Side-chain edits in a minibinder against a HAD hydrolase-like protein

The target is a HAD hydrolase-like protein from the Parcubacteria group.

Target sequence: MSQLNLIFDFDGVIGDTWDSVVVANVKNNNLSGPEEAISGMNKYFSSRPDHAKDTTLSNEVLKERELSTIEFGKILLNEGFDLFNDFVHEIEKISTPNKAIVSRGSIVYIEPALAKTNISPTHILSYENHHSKEEKIEQVCKDWGVKVSEVYYFTDTLSDIYELQNFIAKDKLIGVTWGFCTKEQLLEELSPDHILDTAKDFDKLFYPKQKP

Starting binder sequence: SSASRAARRYLERLREALRAPSDEEATRRMGELLRAAGDLSDEAFSLVKAEIVRMYVEARAEASRSAGSSSAPRARRYFLLTRRFVKQFRRLR

Predicted structure:
Amino acid sequence: MSQLNLIFDFDGVIGDTWDSVVVANVKNNNLSGPEEAISGMNKYFSSRPDHAKDTTLSNEVLKERELSTIEFGKILLNEGFDLFNDFVHEIEKISTPNKAIVSRGSIVYIEPALAKTNISPTHILSYENHHSKEEKIEQVCKDWGVKVSEVYYFTDTLSDIYELQNFIAKDKLIGVTWGFCTKEQLLEELSPDHILDTAKDFDKLFYPKQKP
Amino acid sequence: SSASRAARRYLERLREALRAPSDEEATRRMGELLRAAGDLSDEAFSLVKAEIVRMYVEARAEASRSAGSSSAPRARRYFLLTRRFVKQFRRLR
């Protein structure tokens, strides 16, 4: 096995943020209540993402979106959230220096949460970096001296799968079932071999066929 | 009404499933309920949808209130199962 190159989303993968995201949507968007927030989240995370925060937007629009995302992130920080400790433990156990976080969330809640762990990522690329997930992953690959075909990306949403499925190697785009989307949703696009049901399934990606 | 009675029967089964003695049994019963949701009228479905969100909000609040007490593991388990059902049920229609 060559060097492992592991890139993780944060929300719904490392951070159990779904509940706080429900609250933040209600507060930040003046919604009527949790039912409306959950409905919007379900649509958003199961849809192909809009890459509108890329280079096609004016700097003023990008700044407004960044400020709004920072305010959303402050609500998440204030509400608090747990980490998926079983998965954090599995990530900490893997003896590769090449661990990174690539997220659409704000650094304001992601960085303090990661500081509580021993993951020690080489990169935390967040909303404030303004690039697409593809561009962020390319930068990580450049800094590690590896090809995109050699990196894993771990996500919990159909939205990420639609974005990355023609970019990350098919067998290295990995879904986790404990996050925002259900296992049934992930199975719409991923083979069962590329879905983790529990944190303990993490080792199986790298050491397959230990037993028949 | 017929829809209200159907929704109440459905929710009673859900509450029983959420209190099942093991996660395996709760998961099995919740799966049966997800499949049975196809038999609900649109009105009954809407009533169930609204109520499970209320159940989720209360379950989260109770888990928070119970933190550090002897009931904390049970309250957290109930909260997490309820949340899972909300996520699964909402995708059905």
């Amino acid at each position: 096995m060559s060097q492992l190159n592991l890139i993780f989303d944060f929300d719904g993968v490392i951070g159990d943020t779904w509940d706080s995201v429900v609250v933040a949507n209600v507060k930040n968007n003046n919604l009527s209540g949790p039912e409306e927030a959950i409905s919007g989240m379900n649509k958003y995370f199961s849809s192909r993402p809009d890459h509108a925060k890329d280079t096609t937007l004016s700097n003023e629009v990008l700044k407004e979106r960044e400020l709004s995302t920072i305010e959303f992130g402050k609500i998440l920080l204030n509400e608090g959230f747990d980490l998926f400790n079983d998965f954090v433990h599995e990530i900490e156990k893997i003896s590769t220096p090449n661990k990174a976080i690539v997220s659409r969330g704000s650094i304001v809640y992601i960085e303090p949460a990661l500081a509580k762990t021993n993951i020690s990522p080489t990169h935390i690329l967040s909303y404030e970096n303004h690039h697409s997930k593809e561009e962020k992953i390319e930068q990580v690959c450049k800094d590690w001296g590896v090809k995109v075909s050699e990196v894993y990306y771990f996500t919990d949403t159909l939205s990420d799968i639609y974005e990355l499925q023609n970019f990350i190697a098919k067998d290295k785009l990995i879904g986790v079932t404990w996050g925002f989307c259900t296992k049934e949703q992930l199975l719409e696009e991923l083979s069962p071999d590329h879905i983790l049901d529990t944190a303990k399934d993490f080792d199986k990606l790298f050491y397959p066929k230990q037993k028949p | 009404s017929s829809a209200s009675r159907a929704a109440r029967r459905y929710l009673e089964r859900l509450r029983e499933a959420l209190r099942a003695p093991s996660d395996e049994e709760a998961t099995r019963r919740m799966g049966e309920l997800l499949r049975a949701a196809g038999d609900l009228s649109d009105e009954a479905f809407s009533l169930v949808k609204a109520e499970i969100v209320r159940m989720y909000v209360e379950a989260r609040a109770e888990a928070s209130r119970s933190a550090g007490s002897s009931s904390a593991p049970r309250a957290r388990r109930y909260f997490l199962l309820t949340r899972r059902f909300v996520k699964q049920f909402r995708r059905l229609r």

However plausible they seem, the structures and binding effects described here are computed predictions, not measurements.

Mutant 1. For the R83Y and R91N variant, predicted affinity declines sharply from that of the parent, meaning the best design so far, here the starting binder. In the parent's helix 4, R83 forms salt bridges with target D16 and D19 and lies against target W18 and D19, while R91 touches target Q185 and pairs with target E188. The mutant has no reliable placement on the target. Both edits remove a positive charge facing acidic residues, but this pair cannot tell us which matters more.

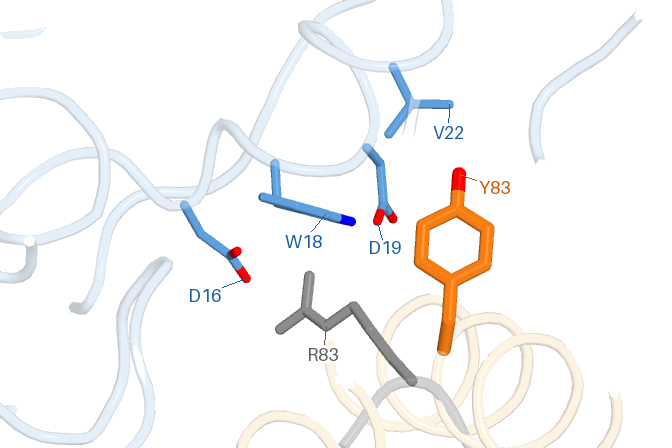
Binder edit R83Y near target D16, W18, D19 and V22, with the old side chain in gray, the new one in orange and target residues in blue. The close-ups each come from a single predicted structure, whose polar contacts are dashed; only those that persist from model to model count as bonds in the text.

Mutant 2. For R83Q, the model expects binding to fall steeply. No convincing complex emerges, and this time a single edit is responsible. Glutamine can donate hydrogen bonds, but it is shorter than arginine and neutral, so it cannot replace the salt bridges to target D16 and D19. We infer that this acidic patch needs a long, positively charged partner.

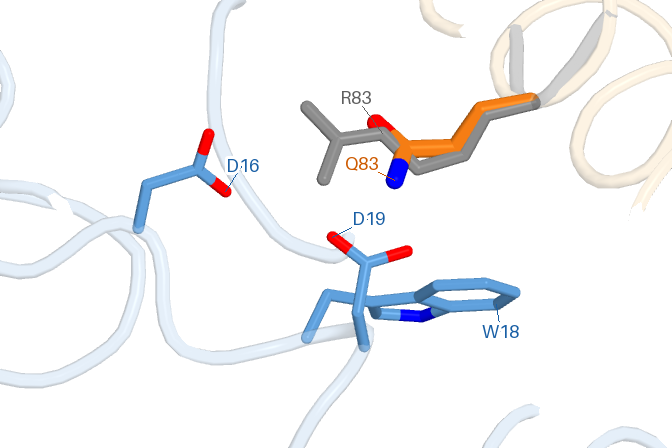
Binder edit R83Q, laid onto the parent's pose, with target D16, W18 and D19.

Mutant 3. The variant carrying K49Y and R60Y may well bind far less tightly than the parent, according to the prediction. Both positions lie in binder helix 3, where K49 only grazes target E35 and R60 rests against target D19. With the tyrosines in place, the binding geometry becomes uncertain. Rigid, neutral rings may suit these acidic neighbours less well than flexible cations do, though the two effects are not separated here.

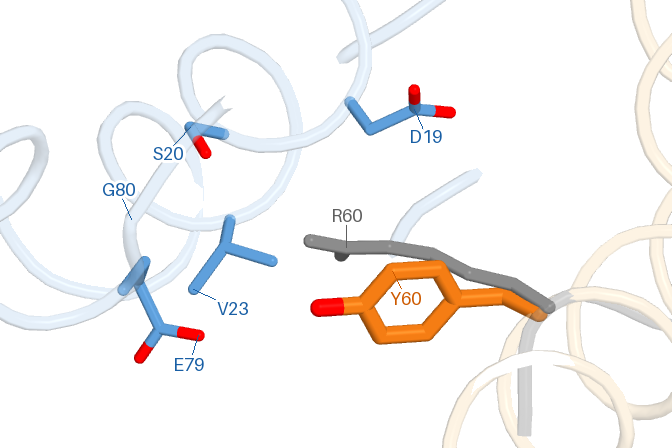
Binder edit R60Y, laid onto the parent's pose, with target D19, S20, V23 and E79.

Mutant 4. Together, K49R and R60Y are predicted to make the binder bind worse. It adopts a different pose, in which R49 has no lasting contact with the target. Binder Y60 leaves target D19, lies against target V23 and E79, and hydrogen-bonds to target N78. The loss is smaller than in mutant 3, which differs only at position 49, but the parent stays. Notice that a residue can gain contacts while the design as a whole loses ground.

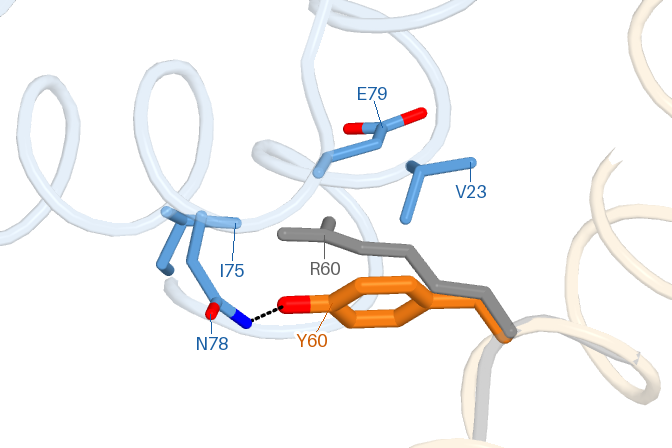
Binder edit R60Y, with the parent laid onto the new pose, beside target V23, I75, N78 and E79.

Mutant 5. With V86S and R91K, the binder likely ranks far below the parent in predicted binding. In helix 4 of the parent, V86 makes a hydrophobic contact with target I38, and R91 reaches target Q185 and E188. The mutant cannot be placed with confidence. Lysine keeps the charge at 91, whereas serine puts a small polar group where a nonpolar one met I38. That makes V86S a reasonable suspect, although it is not tested alone.

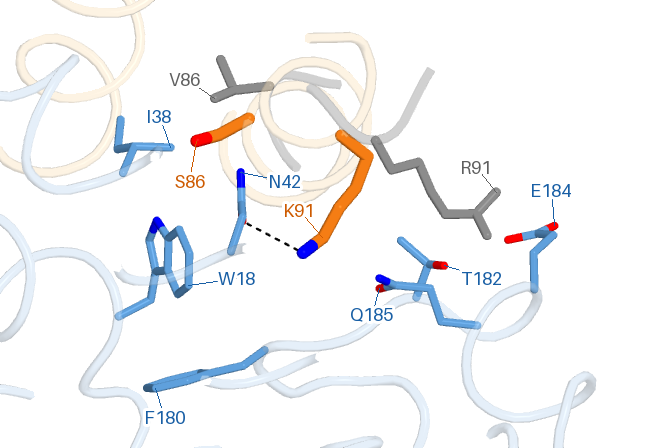
Binder edits R91K and V86S, with target residues including W18, I38, N42 and Q185.

Mutant 6. As a variant of the parent, K87W is a much weaker binder in the model. K87, in binder helix 4, lies along target W18 and hydrogen-bonds to the backbone of target G179, in a loop. Lysine suits this double role, with a hydrocarbon stem for the ring and an amine tip for the backbone. The mutant finds no well-defined pose, perhaps because a bulky indole cannot reproduce that geometry.

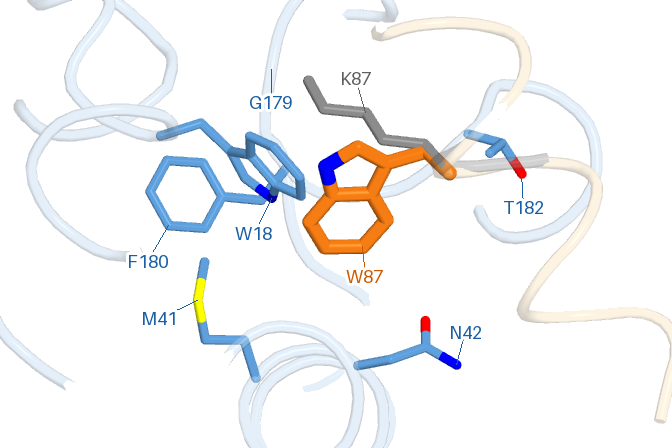
Binder edit K87W, laid onto the parent's pose, with target residues including W18, G179 and F180.

Mutant 7. For the V86W variant, computed affinity declines a great deal. The binder sits differently on the target, and W86 merely brushes target D16, whereas V86 rested on target I38. The space beside I38 probably accommodates valine but not tryptophan. Extra hydrophobic surface is useful only where there is room for it.

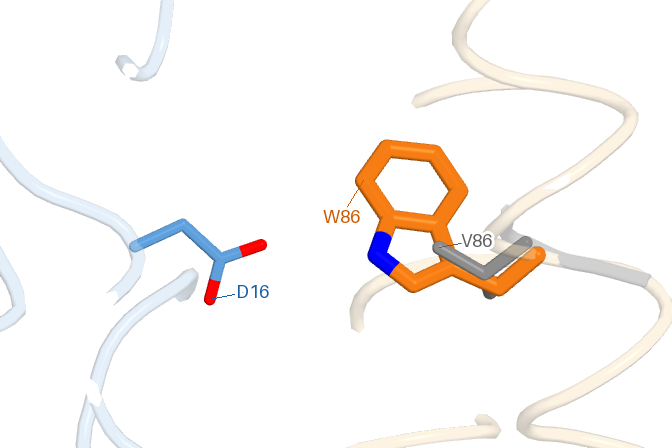
Binder edit V86W, with the parent laid onto the new pose, near target D16.

Mutant 8. For A36E, the model expects a large fall in binding. A36 lies in binder helix 2 and makes no steady contact with the target, yet the mutant yields no trustworthy complex. The contacts do not explain this result. One possibility is that a larger, charged side chain disturbs the packing of the binder's own helices.

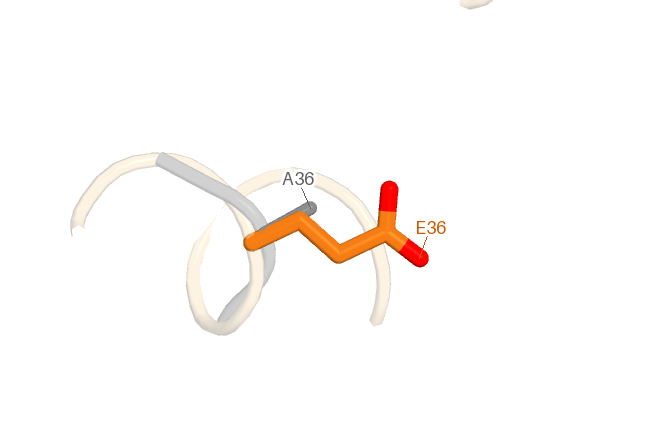
Binder edit A36E, laid onto the parent's pose, with no target residue close enough to be drawn.

Mutant 9. Taken alone, R91A may well make the binder hold the target far more tightly than the parent does, the model suggests. A91 still touches target Q185, but the salt bridge to target E188 is gone. Neighbouring binder R90 also loses its salt bridge to target E35 and its packing against target S39. These losses do not account for the gain; possibly a small side chain lets this end of helix 4 settle more comfortably. R91A is carried forward, and this mutant becomes the parent.

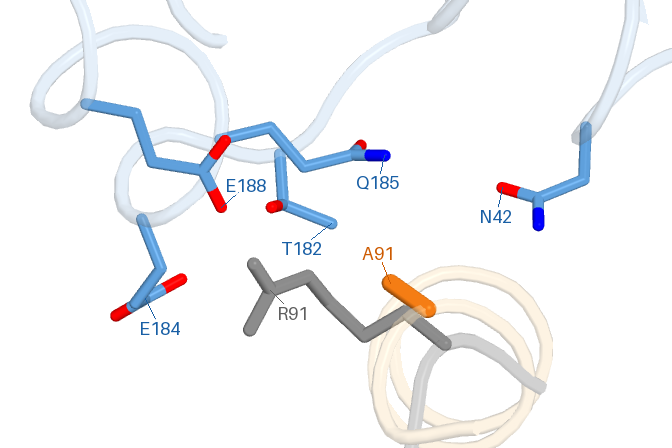
Binder edit R91A, with target N42, T182, E184, Q185 and E188.

Mutant 10. The edits V86F and K87F are predicted to make the new parent bind much worse. They put aromatic rings where V86 met target I38 and K87 met target W18 and G179, and no dependable pose results. Phenylalanine's side chain cannot donate the hydrogen bond to G179. Crowding is also plausible, given the tryptophan results at both positions, but neither edit can be singled out.

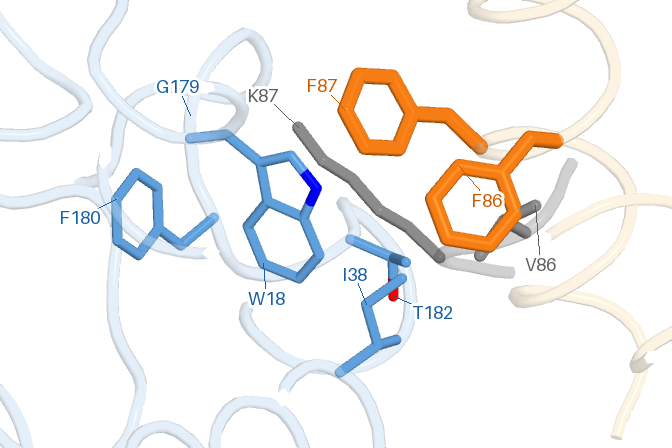
Binder edits K87F and V86F, with target W18, I38, G179, F180 and T182.

Mutant 11. With K87I and A91N, the binder is expected to rank far below the parent in affinity. Its position on the target is unresolved. Isoleucine could offer nonpolar surface to target W18, but it lacks the amine that K87 directs at the backbone of target G179. Asparagine adds size and polarity where A91 touches target Q185. Either change, or both, could be responsible.

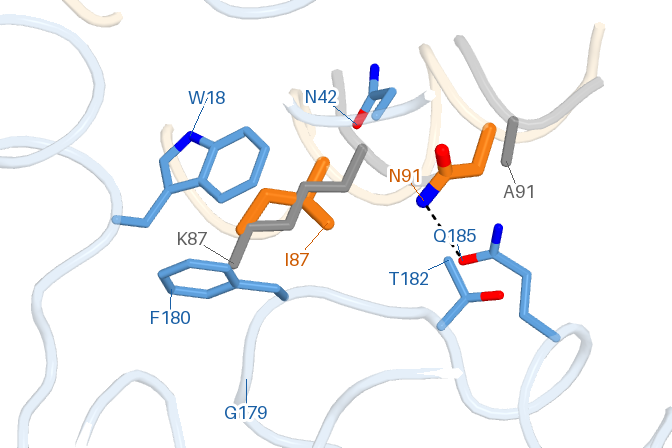
Binder edits K87I and A91N, with target residues including W18, G179 and Q185.

Mutant 12. As a variant of the parent, the F79L and K87R mutant is predicted to be a far weaker binder. R87 keeps both of lysine's interactions, with target W18 and the backbone of target G179. L79, also in helix 4, loses the contact that F79 made with target D19. The visible loss points toward F79L, but the edits come together, and retained contacts do not prove that arginine is harmless at 87.

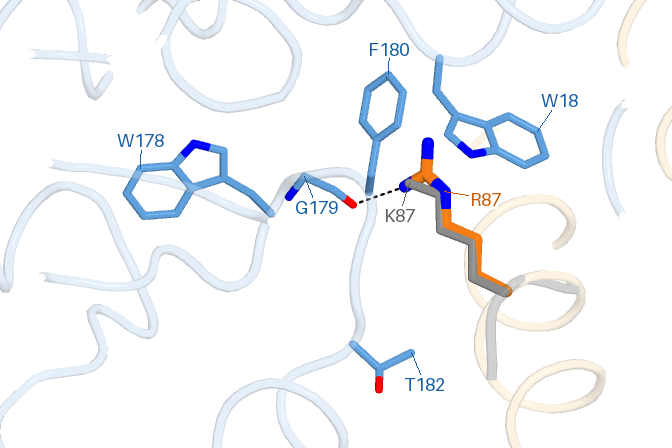
Binder edit K87R, with target W18, W178, G179, F180 and T182.

Mutant 13. For the R83I and K87V variant, modelled affinity declines severely. No clear binding arrangement remains. These short, branched, nonpolar side chains can supply neither the salt bridges from R83 to target D16 and D19 nor the hydrogen bond from K87 to target G179. The result agrees with the single edits R83Q and K87W, and suggests that reach and a charged tip matter around target W18.

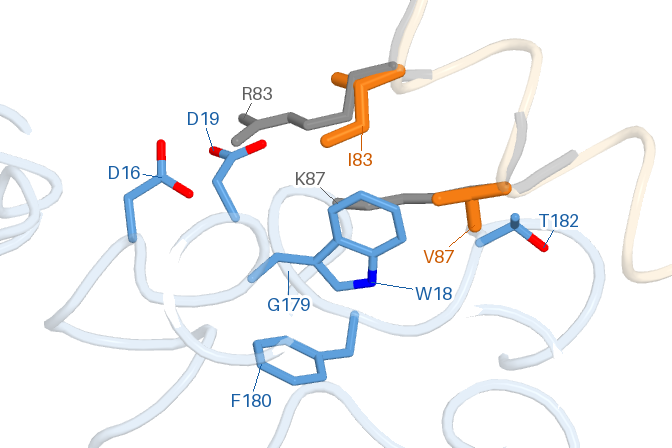
Binder edits R83I and K87V, laid onto the parent's pose, with target residues including D16, W18, D19 and G179.

Mutant 14. For R60Y, the model expects binding to fall a long way. The parent's R60 lies against target D19, while the mutant has no credible docking position. The edit that accompanied changes at 49 in mutants 3 and 4 is now isolated, and on this parent it is damaging by itself. All three results fit a preference for a flexible cation near target D19 and E79.

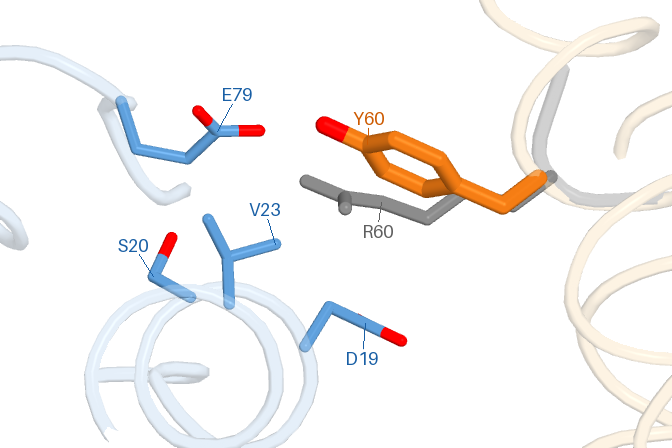
Binder edit R60Y, laid onto the parent's pose, with target D19, S20, V23 and E79.

Mutant 15. On its own, F85H may well leave the binder far less tightly bound than the parent, by this prediction. F85 sits in binder helix 4 without any persistent target contact, and the mutant's placement is doubtful. Interface contacts offer no explanation. The phenylalanine may support the binder's fold in a way that the smaller, more polar histidine cannot.

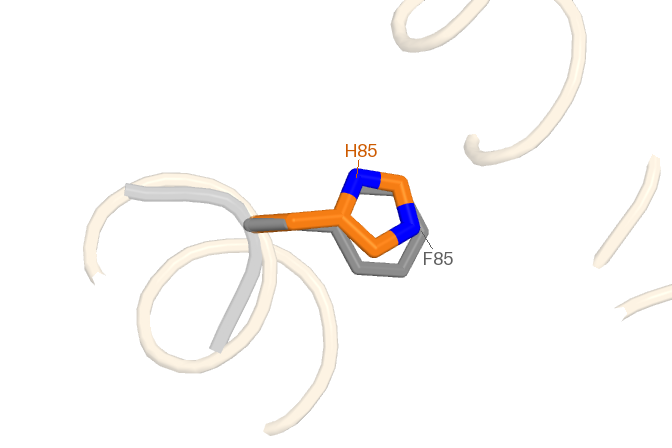
Binder edit F85H, laid onto the parent's pose, with no target residue near enough to be drawn.

Mutant 16. The edit F79Y is computed to make the binder bind much worse. The pose changes, and Y79 only skims target W18 and D19, whereas F79 sat against D19. Tyrosine adds just a hydroxyl, but that group needs room and, if buried, a hydrogen-bond partner. Together with mutant 12, this suggests that the site favors the particular shape and nonpolar character of phenylalanine.

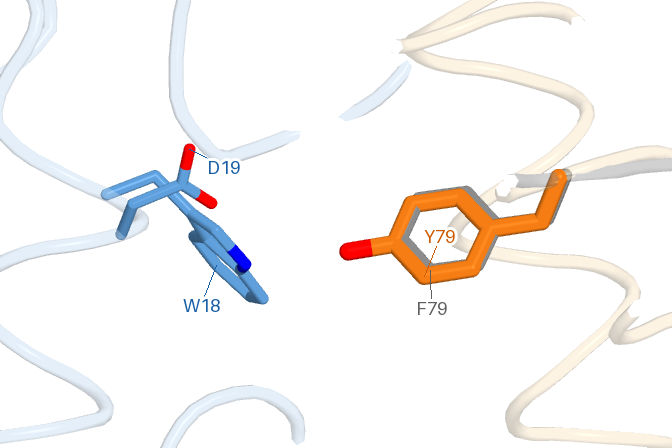
Binder edit F79Y, with the parent laid onto the new pose, beside target W18 and D19.

Mutant 17. With S64R and R90D, the binder likely ranks above the parent in predicted binding. In helix 3, S64 has no steady target contact, whereas R64 reaches a salt bridge with target E79. In helix 4, the parent's R90 touches target I38, hydrogen-bonds to target S39 and the backbone of target E35, and bonds through its own backbone to target N42. D90 keeps the I38 contact and a hydrogen bond to N42 but gives up the others. Elsewhere, binder K49 now rests against target E35, and binder A91 leaves target Q185. The new charge pair is a plausible source of the gain, but neither edit is tested alone. Both are carried forward.

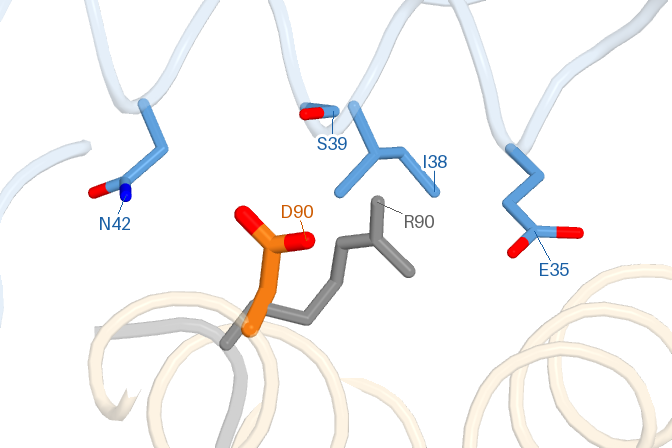
Binder edit R90D, with target E35, I38, S39 and N42.

The best design of the series is mutant 17, which carries S64R, R90D and R91A. It is predicted to bind far better than the starting binder, and its interface is modelled with confidence.

Final binder sequence: SSASRAARRYLERLREALRAPSDEEATRRMGELLRAAGDLSDEAFSLVKAEIVRMYVEARAEARRSAGSSSAPRARRYFLLTRRFVKQFDALR

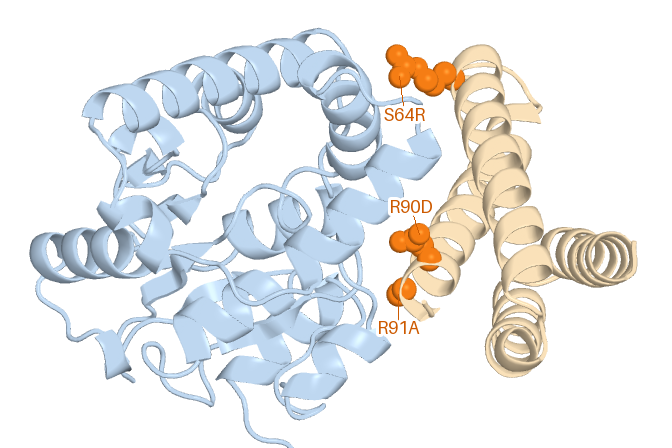
The whole final complex, with the target in pale blue, the binder in pale orange and the side chains changed by S64R, R90D and R91A as orange spheres.

What does this target want from a binder? The predictions favor long, positively charged side chains on helices 3 and 4, facing its acidic residues. Binder R83 pairs with target D16 and D19, R60 and R64 with target E79, and R76 with target D82. Binder K87 supplies a slender stem for target W18 and a donor for the backbone of target G179. Single edits support R60, R83 and K87 most directly.

The predictions also favor closely fitted nonpolar contacts: phenylalanine at binder position 79, against target D19, and a compact valine at 86, against target I38. Binder V53 and V57 cover the target's helix around P34, and binder Y56 touches target W18 and I38 while hydrogen-bonding to target D19, though these three, like R76, are never varied. Near the end of helix 4, alanine is preferred to arginine at 91, and aspartate at 90 does well in company with R64, so positive charge is not favored everywhere.

The changes to avoid, on these predictions, are neutral replacements at binder positions 60, 83 and 87, aromatic bulk at 86, and even conservative swaps at 79. Binder A36 and F85 are also best kept, since an edit can greatly weaken predicted binding at a position that makes no steady contact with the target.